# A minibinder against a Photobacterium ParE-like toxin domain-containing protein

Target sequence: MGRQIKIDQCNFERAFKKSLKSITQPISLRAQAIADDIRFNKVNPNKYDGKRLNINRNIITVKVGNRHRLLMTETNNEIIPWQCLTHKNYNKMYMRISHI

Starting binder, 93 residues: ELFVSIIAPTQSDDRQNLLIAVMEKEDDEPDFAFIKVTVDYDGDDITPDKQVSGDASARVRVDKKNRTVRIEITFKGETATLTVPLDGNASNQ

The predicted pose of the binder on its target:
């Protein structure tokens, strides 16, 4: 059988850490710094030109350089990191989510 | 490895929505699927439904006694099960 996942164990932090492992260190460090600033210092995502997705306004995207996007989610007034994706993989994800 | 995330659920008076992101990643090329689960309330009747984008499959079951919805997801040969509260404790909307 597959893995049992409880809602309080949704894999946001694991997913974010895994997504950073495949990204060059200057970009991954910047993505982490932006995410920490928004999450822990409660900085408004607008400081980093963050944009909310129309299809779910609780998903926030932030450009990280020319080729990457940081994805964060807002739940219970806390904004937490979810993924850092190349622009190519962000577009793949967006295409999937836009058809639902 | 399968990563499952519930993206900010929403609720109106008679409907609860869950957007579930499913990602499989072995290398630098992730695959994505999304499952939208809706739960409609009509008196004592609680009716689940699902929509899938991507190559995932899902089975959705309501547990009225425990007031939860159980979602079994299969993607890229891996299976994960989520149990999500309905109108419950911390999820009261």
């Amino acid at each position: 059988m597959g893995r049992q996942i409880k809602i309080d164990q949704c894999n946001f932090e694991r997913a974010f850490k895994k997504s950073l492992k495949s990204i060059t260190q200057p970009i991954s460090l910047r993505a982490q710094a932006i995410a920490d600033d928004i999450r822990f210092n409660k900085v408004n995502p607008n400081k980093y030109d963050g944009k909310r997705l129309n299809i779910n306004r609780n998903i926030i995207t932030v450009k990280v350089g020319n080729r990457h996007r940081l994805l964060m989610t807002e739940t219970n007034n806390e904004i937490i990191p979810w993924q850092c994706l190349t622009h190519k993989n962000y577009n793949k994800m967006y295409m999937r989510i836009s058809h639902i | 490895e399968l990563f499952v995330s519930i993206i900010a659920p929403t609720q109106s008076d008679d409907r609860q929505n869950l957007l579930i992101a499913v990602m499989e990643k072995e290398d630098d090329e992730p695959d994505f699927a999304f499952i939208k689960v809706t739960v409609d309330y009509d008196g004592d009747d609680i009716t689940p439904d699902k929509q899938v984008s991507g190559d995932a499959s899902a089975r959705v079951r309501v547990d009225k006694k425990n007031r939860t919805v159980r979602i079994e997801i299969t993607f890229k040969g891996e299976t994960a099960t989520l149990t999500v509260p309905l109108d419950g404790n911390a999820s009261n909307q």

The binder's strands lie against target helices bearing F12 to S22 and N89 to H99, and a target strand bearing W82 to L85. All structures and binding effects here are computed, not measured. Each variant is built on and compared with the best design so far, called the reference.

## The central strands

Binder F34 rests against target W82, M93, R96, I97 and I100, and binder K36 against I100. Is F34Y/K36E a good or bad idea for binding?

Prediction: Bad; modelled binding drops sharply, and no reliable pose emerges. A hydroxyl may be costly in this largely nonpolar patch, though the charge reversal could also be responsible.

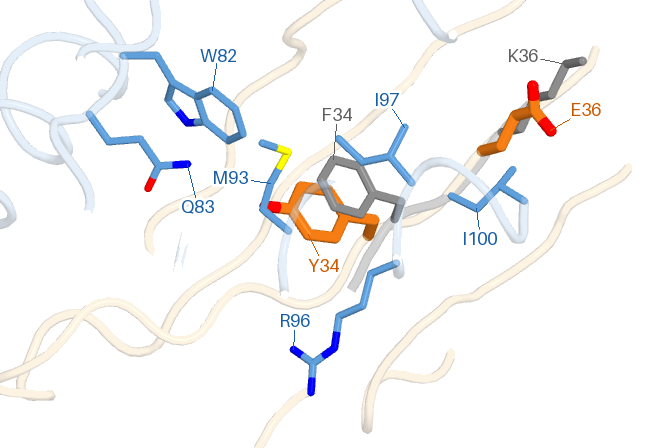
F34Y/K36E near target W82, M93 and I100, with old side chains gray, new ones orange and target residues blue. The close-ups each come from a single predicted structure, whose polar contacts are dashed; the text counts only contacts that most of the models share.

Binder S5 touches target F12 and hydrogen-bonds to W82; binder Y41 has no lasting contact. Would S5N/Y41F hurt the grip?

Prediction: No, it should improve it, and this becomes the reference. N5 keeps both contacts and adds a hydrogen bond to the target's N11 backbone. The amide's longer reach plausibly helps, though Y41F may contribute.

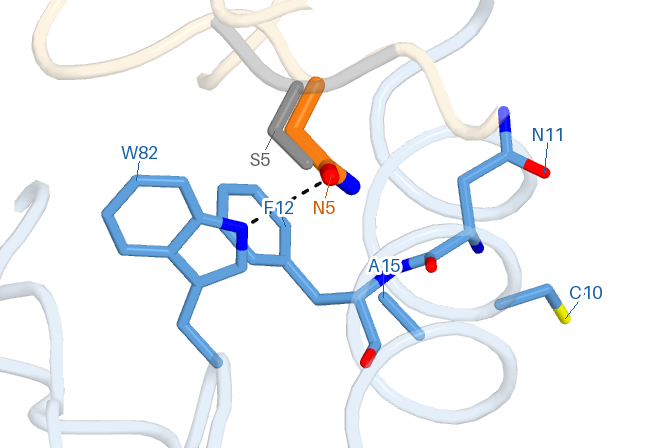
S5N beside target N11, F12 and W82.

Binder F32 lies against target L85, K92, M93 and R96, and binder S53 against H99 and I100. Both hydrogen-bond to R96's backbone, while binder S91 has no steady partner. Does F32L/S53M/S91Y bind more tightly or more loosely?

Prediction: Far more loosely in the model, with no dependable pose. Losing a broad ring and a hydrogen-bonding hydroxyl may loosen the hold on this helix.

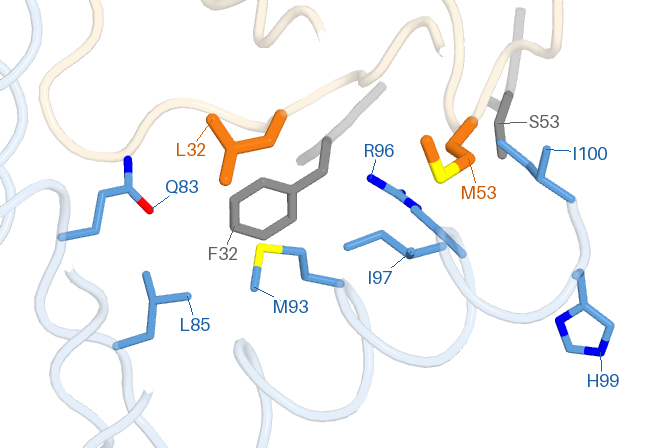
F32L/S53M near target L85, M93, R96 and H99.

Binder F3 covers target R14, A15 and K18, while binder K36 meets I100. Does F3Y/K36F enhance binding?

Prediction: No, expected binding falls steeply. The binder shifts, and Y3 hydrogen-bonds to the target's R14 backbone but leaves K18. F36 keeps target I100, which binder L19 loses. The new bond may not repay the disturbed packing.

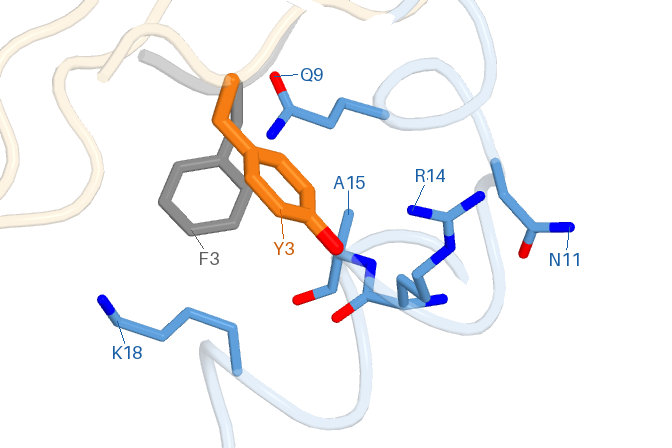
F3Y beside target R14, A15 and K18.

Binder F3 again starts on target R14, A15 and K18, and binder S53 bonds to R96's backbone. Say whether F3V/S53K raises binding.

Prediction: It doesn't; computed binding is much lower. In a shifted pose, V3 only grazes the target, K53 lacks the backbone bond, and binder K25 nears the like-charged target R14. Valine is probably too short to replace the ring.

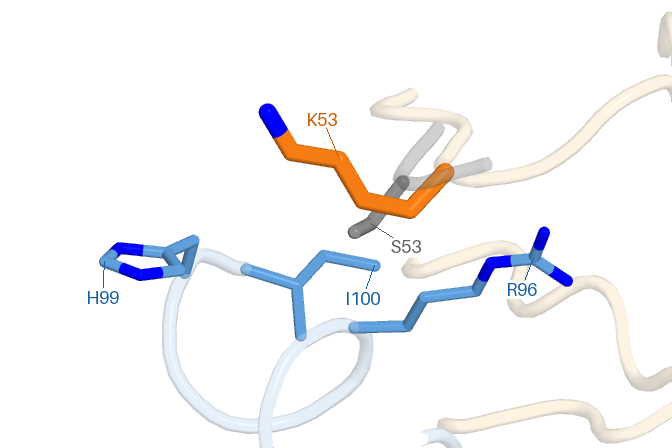
S53K near target R96, H99 and I100.

## The fourth strand and its surroundings

Binder E29 forms a salt bridge with target K92; binder P30 touches N89 and bonds to K92 through its backbone. E29K/P30I: good idea or bad?

Prediction: Good; predicted affinity rises, making this the reference. K29 has no stable contact, and I30 keeps proline's partners. The pose shifts, pairing binder E1 with target K18 and costing binder F32 its backbone bond. Isoleucine suits a strand better than proline, which may outweigh the lost bridge.

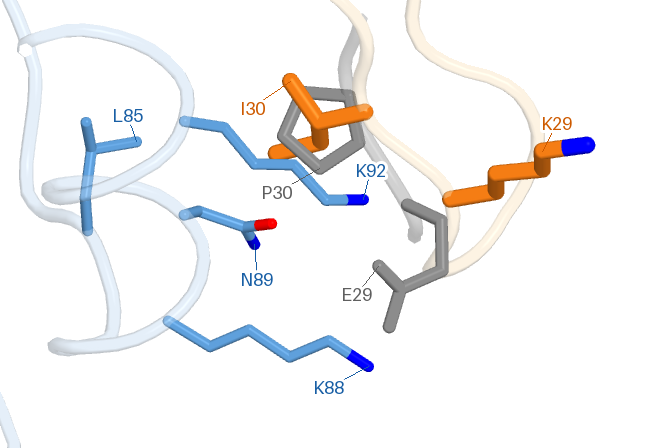
E29K/P30I near target K88, N89 and K92.

Binder P9 has no steady partner, K36 touches target I100, and binder G54 grazes target R96. Would P9N/K36I/G54W hurt the grip?

Prediction: Yes, it should weaken it greatly. Binder N9 and Q11 gain backbone bonds to target I5 and R3, but binder I7, A8 and F34 lose target I59, N58 and W82, respectively. Peripheral bonds seem a poor trade for central packing.

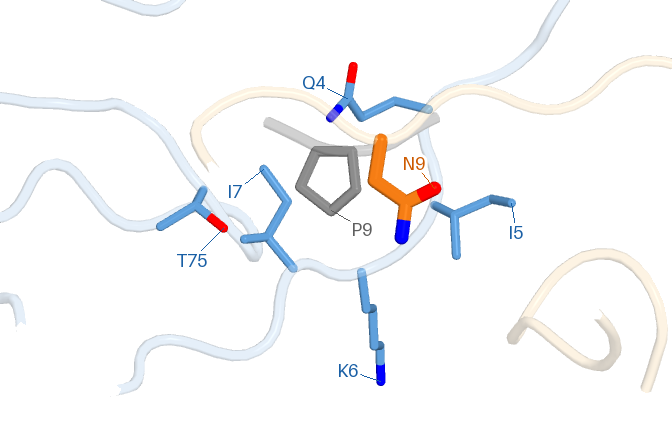
P9N beside target Q4, I5 and I7.

Binder F3 spans target R14, A15 and K18, and binder L19 meets I100. Is F3Y/L19M a tighter or looser binder?

Prediction: Much looser, as modelled. Y3 retains only K18, while M19 still reaches I100. Both variants with Y3 fare badly, suggesting that its hydroxyl unsettles the ring, though neither isolates it.

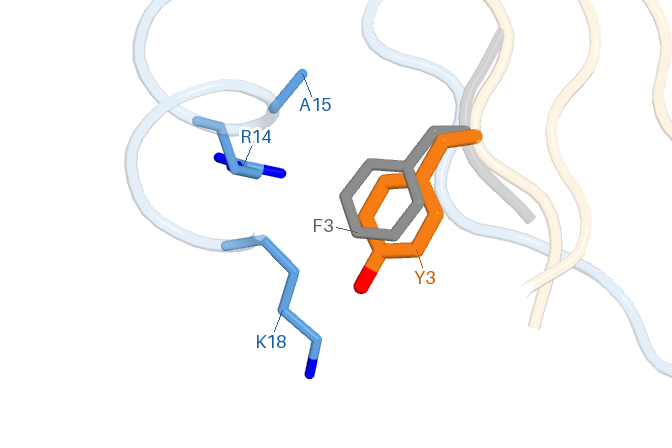
F3Y against target R14, A15 and K18.

Binder F34 fills the patch around target W82, M93 and I97; binder E78 brushes target R3. Does F34S/E78S enhance binding?

Prediction: No, computed binding is greatly reduced, without a trustworthy pose. Small, polar serine probably leaves the patch unfilled.

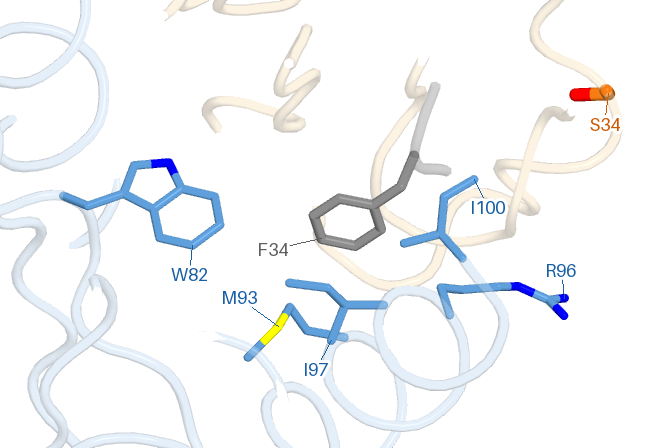
F34S, laid onto the earlier design's pose, near target W82, M93 and I97.

Binder F3 contacts target R14, A15 and K18, and binder A8 rests on N58. Say whether F3W/A8S raises binding.

Prediction: It doesn't; it lowers predicted binding. W3 holds only K18, S8 hardly reaches N58, and binder K25 trades target S22 for Q83. An aromatic ring alone seems insufficient to reproduce phenylalanine's fit.

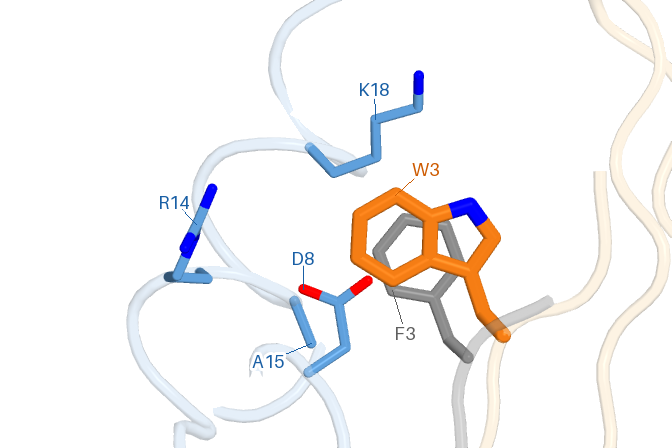
F3W near target R14, A15 and K18.

Binder F34 sits among target W82, M93, R96, I97 and I100, the last of which binder I35 skims. Is F34L/I35P a good idea?

Prediction: No; modelled binding drops sharply, and the pose is uncertain. Leucine may underfill the patch, but proline, lacking a backbone NH, could also disrupt the strand.

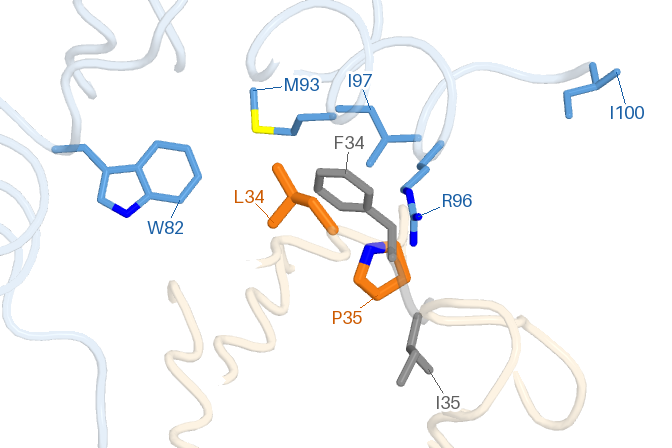
F34L/I35P near target W82, M93 and I100.

## The margins of the interface

Binder L19 and K36 both touch target I100, and binder T79 grazes R3. Would L19Y/K36A/T79M hurt the grip?

Prediction: Yes, a large loss is expected. Y19 and M79 make no lasting contact, though A36 still meets I100. Thinner packing there may contribute.

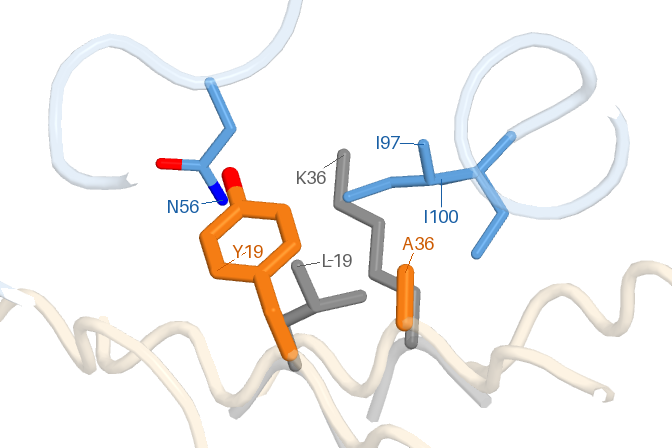
L19Y/K36A near target N56, I97 and I100.

Binder N5 engages target N11, F12 and W82, and binder K36 lies on I100. Does N5S/K36E bind more tightly or more loosely?

Prediction: Far more loosely, by computation. S5 lacks the N11 bond. E36 still touches I100, but binder F34 loses that residue and binder S53 loses target H99. This fits a useful role for asparagine, with the charge reversal possibly adding harm.

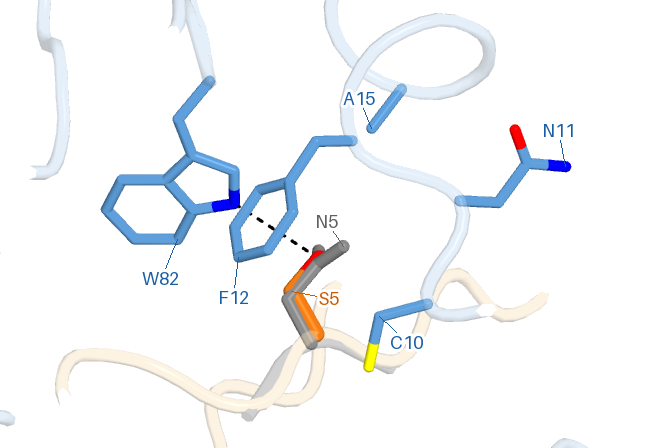
N5S beside target N11, F12 and W82.

Binder Q51 touches target I100; binder A56 has no steady contact. Does Q51R/A56P enhance binding?

Prediction: No, it greatly reduces predicted binding. The binder shifts and gains contacts elsewhere, including a salt bridge from its D31 to target R96, but R51 has no partner and binder S53 loses target R96, H99 and I100. Releasing this helix end is a likely cost.

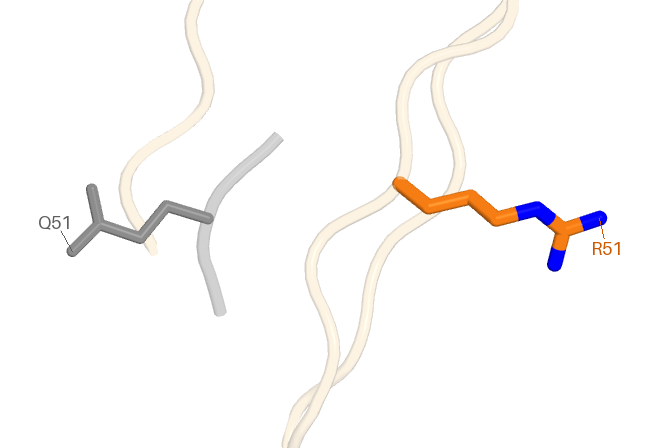
Q51R, with the old binder laid onto the new pose and no target residue near enough to draw.

Binder K25 hydrogen-bonds to target S22; binder L82 and A90 have no stable contacts. Say whether K25Y/L82V/A90D raises binding.

Prediction: It does in the model, and this becomes the reference. Y25 lies against target K18 and S19 and hydrogen-bonds to Q83. Binder M23 moves from target Q83 to W82, and binder D28 bonds to N89, though binder E1 loses K18. Tyrosine plausibly adds packing while removing positive charge beside a basic helix, but the other changes may share the credit.

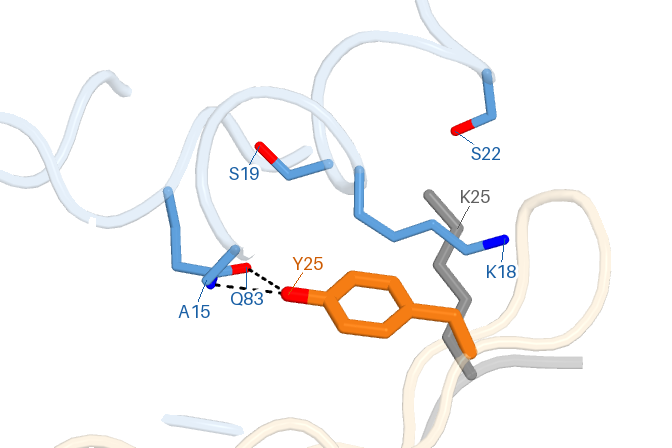
K25Y near target K18, S19, S22 and Q83.

Binder Q51 and S53 both touch target I100, and S53 also meets H99 and bonds to R96's backbone. Q51R/S53E: good idea or bad?

Prediction: Bad; expected binding drops. R51 gains a bond to H99's backbone, but E53 loses the one to R96, probably because glutamate cannot donate a hydrogen bond as serine does.

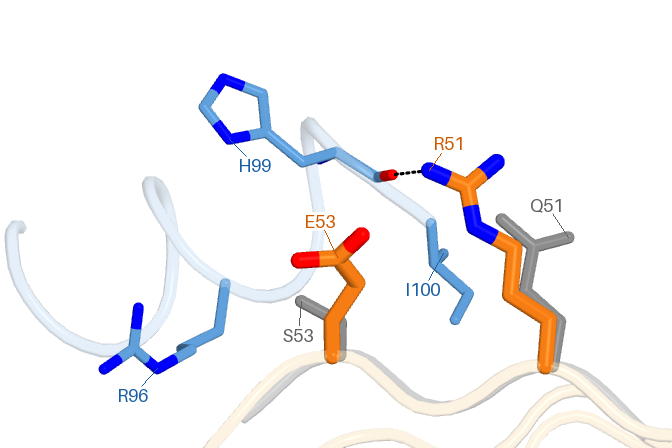
Q51R/S53E beside target R96, H99 and I100.

Binder D28 and I30 bond through their backbones to target N89 and K92, respectively, and I30 also touches N89. Would D28E/I30R hurt the grip?

Prediction: Yes, it should weaken it. E28 loses its contact, although R30 adds hydrogen bonds to target S19, S22 and C84. The contacts do not readily explain the loss; partly burying arginine's charge may be costly.

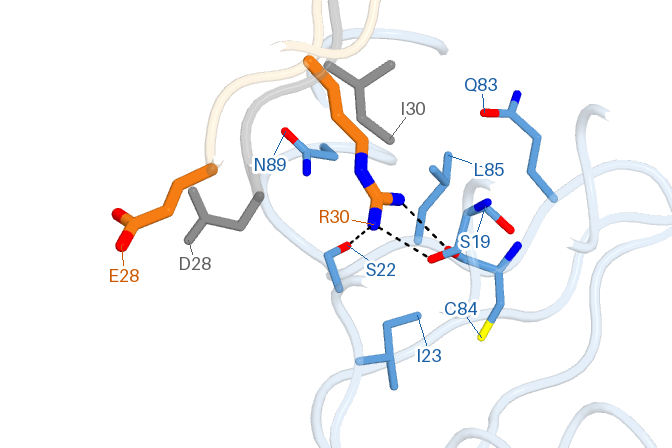
D28E/I30R near target S19, S22, C84 and N89.

## The whole interface

The best design carries S5N/Y41F, E29K/P30I and K25Y/L82V/A90D, and is predicted to bind far better than the start.

Final sequence: ELFVNIIAPTQSDDRQNLLIAVMEYEDDKIDFAFIKVTVDFDGDDITPDKQVSGDASARVRVDKKNRTVRIEITFKGETATVTVPLDGNDSNQ

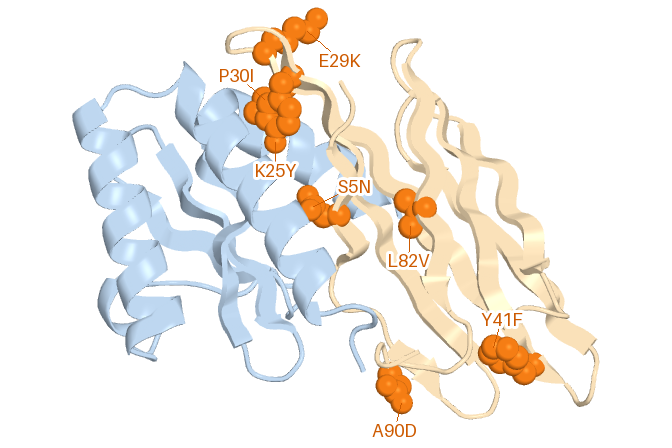
The final complex, with the target pale blue, the binder pale orange and side chains that differ from the start as orange spheres.

The predictions favor phenylalanine at three binder positions: F3 on target R14, A15 and K18, F32 around target L85 and M93, and F34 in the patch around target W82 and I97. Around these they favor well-placed hydrogen bonds: binder N5 to target N11 and W82, binder Y25 to target Q83, and binder S53 to the target's R96 backbone. They also favor a strand-friendly isoleucine at binder position 30, and keeping binder L19, K36 and Q51 near target I100.

They disfavor replacing those phenylalanines, even with other aromatics, putting long side chains at position 53, and gaining polar contacts at the expense of central packing. Both variants that add proline also fare badly. Because every variant combines changes, each single-position preference remains an inference.